# An antibody Fv against methylmalonyl-CoA epimerase

The binder covers a short helix and its neighboring loops on methylmalonyl-CoA epimerase from Chloroflexota, and reaches onto an adjoining patch of mixed polar and nonpolar character. It is an antibody Fv, numbered sequentially along each chain.

Target sequence: MFRRLDHVGIVVHDLEASIQTYCQQLGFTLLSRVSIPEQLVEAAFLDGGNSTIELIAPTDTTSGTARFLANRGEGTHHVCYEVDDIEAALKTLQERGLRLIDETPRRGVHGLVAFVHPKAAHGVMIELLQKDSHAH

Starting design: VH: QVQLVQSGAEVKKPGASVKVSCKASGYTFTNHYMHWVRQAPGQGLEWMGRIVPHNGETKYAPRLQDRVTMTRDTSTSTVYMELSSLRSEDTAVYYCARNPQDGSSYWGQGTTVTVSS VL: DVVMTQSPLSLPVTLGQPASISCKSSQSLIDEDKDDYLNWFQQRPGQSPRRLIYEADSRVSGVPDRFSGSGSGTDFTLKISRVEAEDVGVYYCMQSYPEPWTFGQGTRLEIK

In silico complex, binder last:
């Protein structure tokens, strides 16, 4: 079902300060930085070796990311695993009785995504990602 | 080892102001919001607002917004709550509180503010 | 502002018996991630409040498993499976979805 860890999402108060910590002090390489206005966030993607670190900061106090910070502070928001067939994976997880945020896939930036509720996984939100096929 | 230590009790007259301090230790001060909650004698809890210590950004409860100011001093890891134009209904215990990611919470010991004529 | 309504406001309980406290919100507390932003606090006499339950049904580490939370959306319940003498105090629900955060009126639990 799960192929590999695609990325870890980390929620932070201040994206610039966190880039300084992760890149200048810890030594990660910044890959890209994007604004995602429809989600009211700004994100930075760092090279984690065989996977990616995603730093996420809110741009508006009404966003879900800002609410996460107000309630829980900074820290890990989700881990994302690549799957080959997200619909089959969701069906299997539903049959096993796991609590899902999404029962059907939705469109993400890099493919189809769906989320497993953190209460199903001891407090960890798990994102499933079926990458868009670009094989030629 | 996380501690929130508040300033001592205050007695004030109506129309005065009060400034309560909350000194944090045992964690990185700028990583968490600091909230203020008050409790009038024999009454329930009322959220007053919160401050983001990293940048000083605040949000206040609307019915207190014209009278409350929250500030912080990152060099002393201290948050301040000032309430102006005091009324007898502001007599309460005032708490600072911090919420970590694990769901727990840390509360100061409380500061009693008495407003009497 | 979100109104939080607790019942009962006074709860006398025989030692060793179960207790149940209801909390209703004037709007849904569930967000796009299907998290319920509902918290339960305990305040023992003369003490600061402490959180027992966050996100409706998640027990804070170190809280005894006789405490459980349930419910979703607008209707929530705190249960104590077997009341002990140390459970005396006032219990508050609180929503942490929209600001301003708001509390219920409190439920005073006493041993009869």
């Amino acid at each position: 079902m799960f192929r590999r860890l695609d990325h870890v999402g980390i929620v932070v108060h201040d994206l610039e300060a966190s880039i300084q910590t992760y890149c200048q002090q810890l030594g990660f390489t910044l890959l890209s930085r994007v604004s995602i206005p429809e989600q009211l966030v700004e994100a930075a993607f760092l090279d984690g070796g065989n996977s990616t670190i995603e730093l996420i900061a809110p741009t508006d106090t009404t966003s879900g990311t800002a609410r996460f910070l107000a309630n829980r502070g900074e820290g890990t928001h989700h881990v994302c695993y690549e799957v080959d067939d997200i619909e089959a994976a969701l069906k299997t997880l539903q049959e096993r009785g796991l609590r899902l945020i999404d029962e059907t896939p939705r469109r993400g930036v890099h493919g189809l995504v769906a989320f497993v509720h953190p209460k199903a996984a001891h407090g960890v939100m798990i994102e499933l990602l079926q990458k868009d096929s670009h094989a030629h | 080892q996380v501690q929130l230590v508040q300033s001592g009790a205050e007695v004030k007259k109506p129309g005065a102001s009060v400034k309560v301090s909350c000194k944090a230790s045992g964690y990185t001060f700028t990583n968490h919001y600091m909230h203020w909650v008050r409790q009038a004698p024999g009454q329930g809890l009322e959220w007053m607002g919160r401050i983001v210590p990293h940048n000083g950004e605040t949000k206040y409860a609307p019915r207190l917004q014209d009278r409350v100011t929250m500030t912080r001093d990152t060099s002393t890891s201290t948050v301040y709550m000032e309430l102006s134009s005091l009324r007898s209904e502001d007599t309460a215990v005032y708490y600072c509180a911090r919420n970590p990611q694990d769901g727990s919470s840390y509360w100061g010991q409380g500061t009693t503010v008495t407003v009497s004529s | 502002d979100v109104v939080m309504t607790q019942s009962p406001l006074s709860l006398p309980v025989t030692l060793g018996q179960p207790a149940s406290i209801s909390c209703k919100s004037s709007q849904s507390l569930i967000d796009e991630d299907k998290d319920d932003y509902l918290n339960w606090f305990q305040q023992r006499p003369g003490q600061s409040p402490r959180r027992l339950i966050y996100e409706a049904d998640s027990r804070v580490s170190g809280v005894p498993d006789r405490f459980s939370g349930s419910g979703s959306g607008t209707d929530f319940t705190l249960k104590i499976s077997r009341v002990e003498a140390e459970d005396v105090g006032v219990y508050y629900c609180m929503q942490s979805y929209p600001e301003p955060w708001t509390f219920g009126q409190g439920t005073r639990l006493e041993i009869k």

The target helix presents Arg67, Leu69, Ala70, Asn71 and Arg72. The heavy chain also meets target His13 and Asp14, while the light chain extends to target Ile101, His117, Lys119 and Met125. All structures here, and all verdicts on whether binding rises, falls or holds, come from computation rather than measurement. Each mutant is made from the running best and compared with it.

## Around target Ala70 and His13

What does light-chain E99D do? Predicted affinity stays about the same, so the starting design remains the running best. Light-chain Glu99 only grazes target Ala70, and the shorter Asp has no lasting contact, which suggests there is little to lose here.

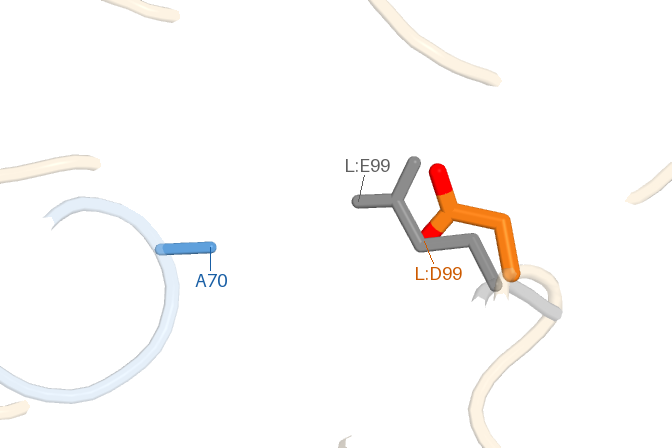
Light-chain E99D is shown near target Ala70, with the old side chain in gray, the new one in orange and the target in blue. The close-ups each come from a single predicted structure, whose polar contacts are dashed; the text counts only contacts that most of the models share.

How does heavy-chain N31D/E57D fare? It is predicted to weaken binding and is dropped. Beforehand, the heavy-chain Asn31 backbone hydrogen-bonds to target His13, and heavy-chain Glu57 brushes target Thr61. The mutant cannot be placed reliably on the target, so its contacts offer no explanation, and neither substitution can be singled out.

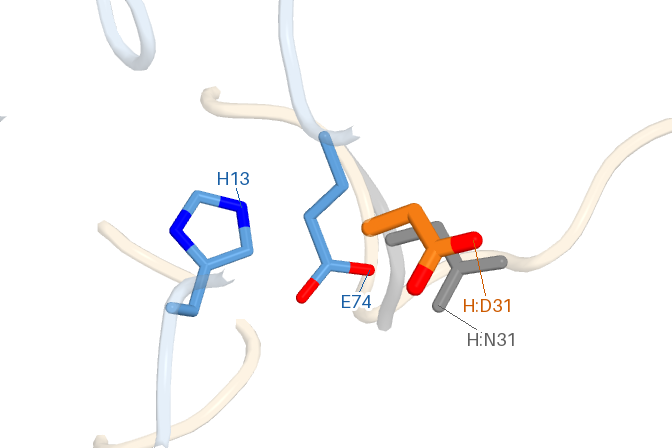
Heavy-chain N31D is overlaid on the earlier design's pose, beside target His13 and Glu74.

What follows from heavy-chain P100G? Predicted affinity increases, and this mutant becomes the running best. Proline and glycine both make only marginal contact with target Asn71 and Arg72. However, neighboring heavy-chain Asn99 gains a hydrogen bond to the target Ala70 backbone, and light-chain Asp31 now packs against target Arg67. Removing proline's rigid ring may let the loop settle into a better fit.

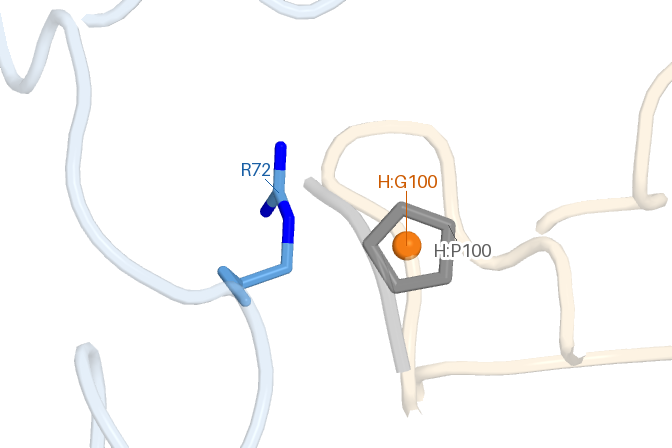
Heavy-chain P100G is shown beside target Arg72.

What is the effect of heavy-chain N31S/Y33W? The pair is predicted to strengthen binding and is carried forward. Heavy-chain Trp33 keeps tyrosine's packing against target His13, Leu69 and Ala70 and adds a hydrogen bond to His13. Heavy-chain Ser31 retains a backbone bond with target Glu74 and packs against it, but gives up the backbone bond to His13, which heavy-chain Thr30 now supplies. Heavy-chain His32 also gains a bond to the target Arg72 backbone. Tryptophan's broad ring and NH group plausibly suit this partly polar spot, though the credit belongs to the pair.

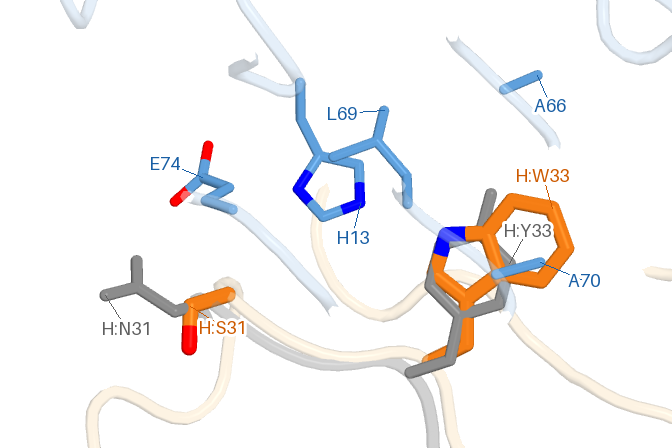
Heavy-chain N31S/Y33W is shown with target His13, Ala66, Leu69, Ala70 and Glu74.

What happens when heavy-chain W33Y accompanies light-chain W101R? Predicted affinity decreases, and neither is kept. Heavy-chain Tyr33 still rests on target His13 and Ala70 but loses the His13 hydrogen bond and Leu69 contact. Light-chain Arg101 trades tryptophan's packing against target Ala70 and Asn71 for a hydrogen bond to Asn71. Bonds from heavy-chain Thr30 and His54 to target His13 and Asp14 also disappear. Poorer coverage of the helix, from either substitution or both, is a likely cause.

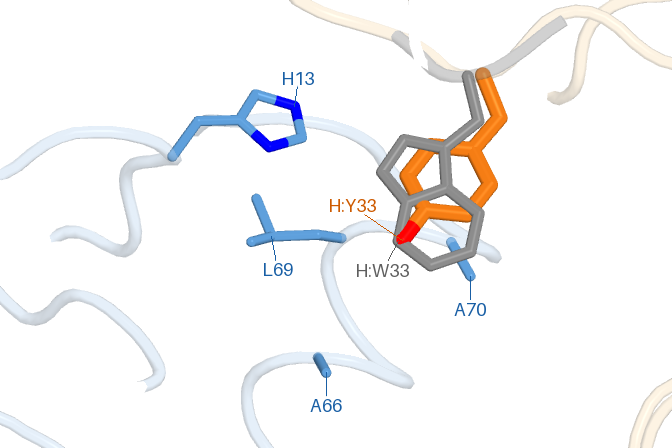
Heavy-chain W33Y is shown with target His13, Ala66, Leu69 and Ala70.

## Around target Arg72

Does heavy-chain H32L change anything? It is predicted to be harmful, so histidine stays. Both residues lie against target Gly73, but leucine's side chain cannot reproduce the hydrogen bond to the target Arg72 backbone. Heavy-chain Thr30 and Trp33 also lose their bonds to target His13, although heavy-chain Ser31 gains one. Packing alone seems insufficient here.

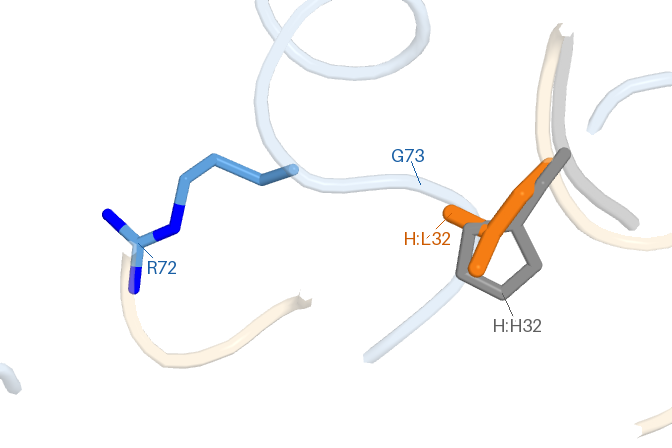
Heavy-chain H32L is shown with target Arg72 and Gly73.

What about light-chain E55L? It is predicted to be harmless but brings no clear gain and is not adopted. Leucine loses the salt bridge to target Arg72 while keeping a backbone bond to target Lys119. Heavy-chain Gln101 may compensate, as it now packs against Arg72 and bonds to the target Gly73 backbone.

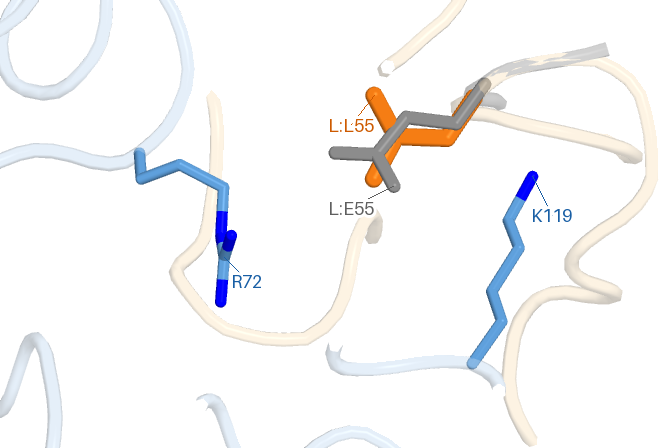
Light-chain E55L is shown with target Arg72 and Lys119.

## Target Asn71 and the His117 patch

How does light-chain Y37E compare? Predicted affinity is essentially unchanged, and the running best stands. Tyrosine lies against target Arg67 and Asn71, whereas glutamate hydrogen-bonds to Asn71. That target residue loses a bond from light-chain Ser96 and packing from light-chain Trp101, while light-chain Glu32 gains a bond to the target Gly64 backbone. The gains and losses appear to cancel.

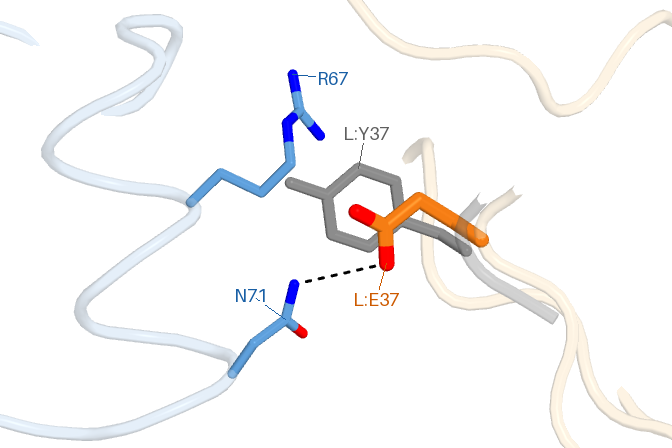
Light-chain Y37E is shown with target Arg67 and Asn71.

Where does light-chain D35I lead? It is predicted to be helpful and joins the running best. Aspartate hydrogen-bonds to target His117, while isoleucine only skims target His117, Pro118 and Met125. Heavy-chain Thr30 and His54 also lose their bonds to target His13 and Asp14, so the contacts do not readily explain the gain. Possibly an uncharged side chain is easier to shield from water beside proline and methionine.

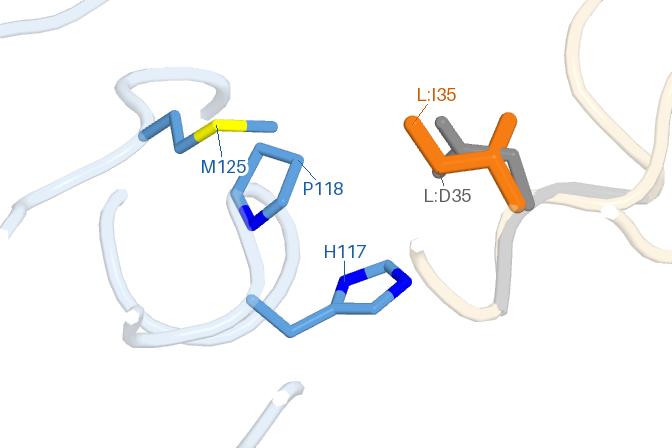
Light-chain D35I is shown with target His117, Pro118 and Met125.

What comes of light-chain W101M? Predicted affinity decreases, so tryptophan is retained. Its ring covers target Ala70 and Asn71, whereas methionine finds no stable contact. The light-chain Ser96 backbone also loses its bond to Asn71, although heavy-chain Thr30 regains its bond to target His13. The ring's size and shape probably matter beyond its hydrophobicity.

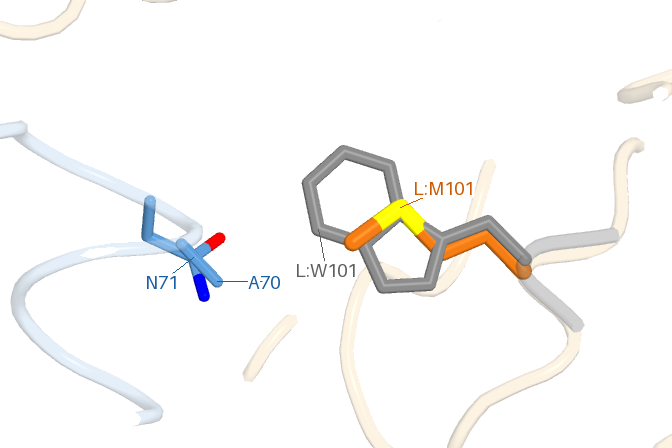
Light-chain W101M is shown with target Ala70 and Asn71.

How does the design respond to heavy-chain N99I? Binding is predicted to weaken greatly, and the mutant is set aside. Isoleucine still packs against target Asn71 but lacks the amide that bonds to the target Ala70 backbone. Heavy-chain His32 loses its bond to target Arg72, and light-chain Asp31 its packing against target Arg67. The asparagine may therefore help position both chains on the helix.

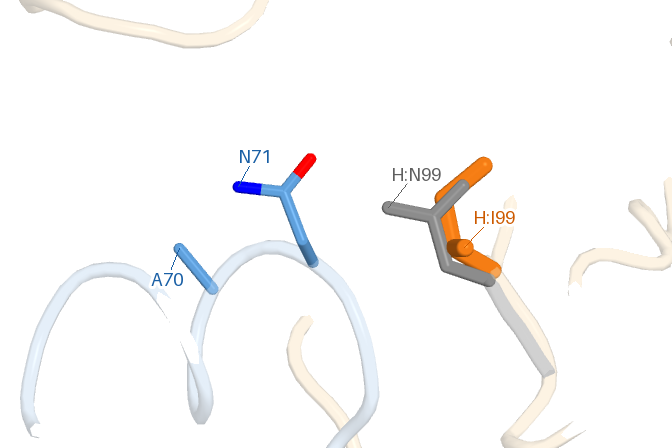
Heavy-chain N99I is shown with target Ala70 and Asn71.

## Target Arg67 and the interface rim

What does light-chain D31Y bring? Predicted affinity decreases sharply, so aspartate stays. Tyrosine preserves packing against target Arg67 but cannot form the salt bridge, and light-chain Asp33 loses its packing against target Ile101. The negative charge appears to be what counts.

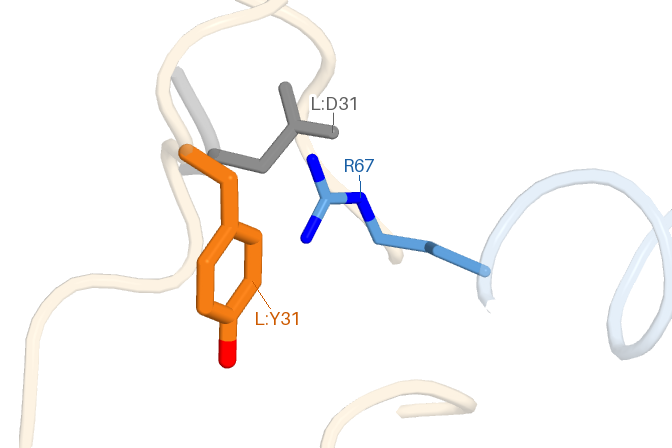
Light-chain D31Y is shown with target Arg67.

Does heavy-chain S105Y make a difference? Predicted affinity holds roughly level, and the substitution is not kept. Heavy-chain Ser31 gains a hydrogen bond to target Glu74, but neither serine nor tyrosine at position 105 consistently reaches the target, which probably explains the tolerance.

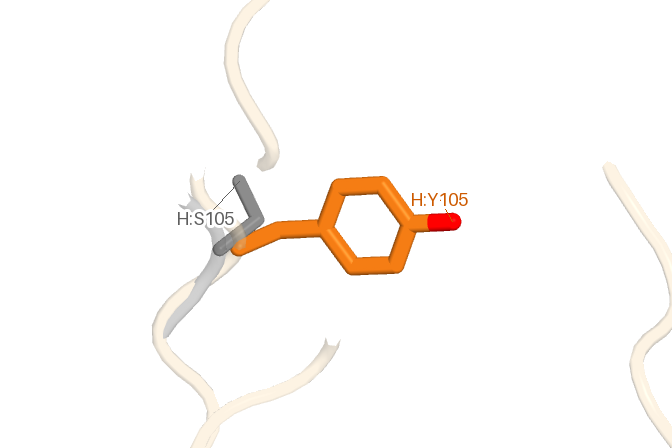
Heavy-chain S105Y is shown with no target residue near enough to draw.

How does light-chain E32D/W101L perform? It is predicted to be very harmful and is discarded. Light-chain Asp32 keeps the salt bridge to target Arg67, but light-chain Leu101 loses the packing against target Ala70 and Asn71. Contacts from heavy-chain Trp33 to target Leu69, heavy-chain Gln101 to target Glu74, and light-chain Asp33 to target Ile101 also vanish. Losing the ring fits the W101M result, though the shorter acid may contribute.

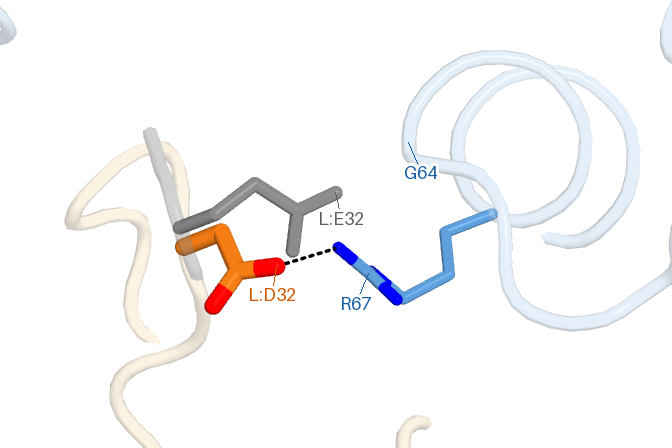
Light-chain E32D is shown with target Gly64 and Arg67.

What results from heavy-chain S31K together with light-chain E32Y? A large decrease in affinity is predicted, and the running best is unchanged. Heavy-chain Lys31 keeps serine's contacts with target Glu74. Light-chain Tyr32 gives up the salt bridge to target Arg67 and lies against target Arg106, while heavy-chain His32 loses its bond to target Arg72. The missing charge pair is a plausible cause, but neither substitution is tested alone.

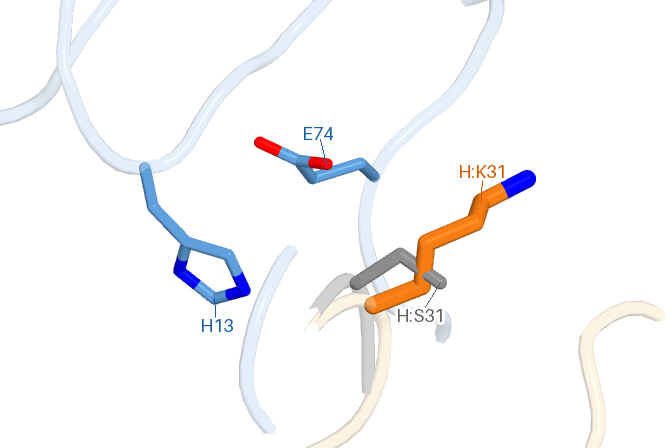
Heavy-chain S31K is shown with target His13 and Glu74.

## The whole interface

The overall best design carries heavy-chain N31S/Y33W/P100G and light-chain D35I, and its predicted binding is far stronger than that of the starting design.

Final design: VH: QVQLVQSGAEVKKPGASVKVSCKASGYTFTSHWMHWVRQAPGQGLEWMGRIVPHNGETKYAPRLQDRVTMTRDTSTSTVYMELSSLRSEDTAVYYCARNGQDGSSYWGQGTTVTVSS VL: DVVMTQSPLSLPVTLGQPASISCKSSQSLIDEDKIDYLNWFQQRPGQSPRRLIYEADSRVSGVPDRFSGSGSGTDFTLKISRVEAEDVGVYYCMQSYPEPWTFGQGTRLEIK

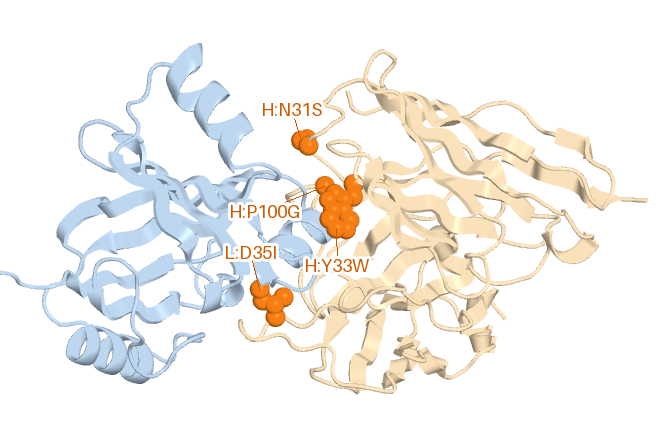
The final complex is shown with the target in pale blue, the binder in pale orange and the side chains that differ from the start as orange spheres.

The predictions favor polar side chains that bond to the target helix's backbone: heavy-chain Asn99 at target Ala70 and heavy-chain His32 at target Arg72. They favor acids facing target Arg67, clearly light-chain Asp31 and probably light-chain Glu32. Broad rings suit the surface around target Ala70, namely light-chain Trp101 and, on evidence from paired substitutions only, heavy-chain Trp33. Glycine is preferred to proline at heavy-chain 100, and isoleucine to aspartate at light-chain 35.

Light-chain positions 37, 55 and 99 and heavy-chain position 105 tolerate the substitutions tried, so a visible contact is not always essential. The predictions argue against making the backbone-binding side chains nonpolar, removing negative charge beside target Arg67, or replacing light-chain Trp101 with a nonaromatic residue.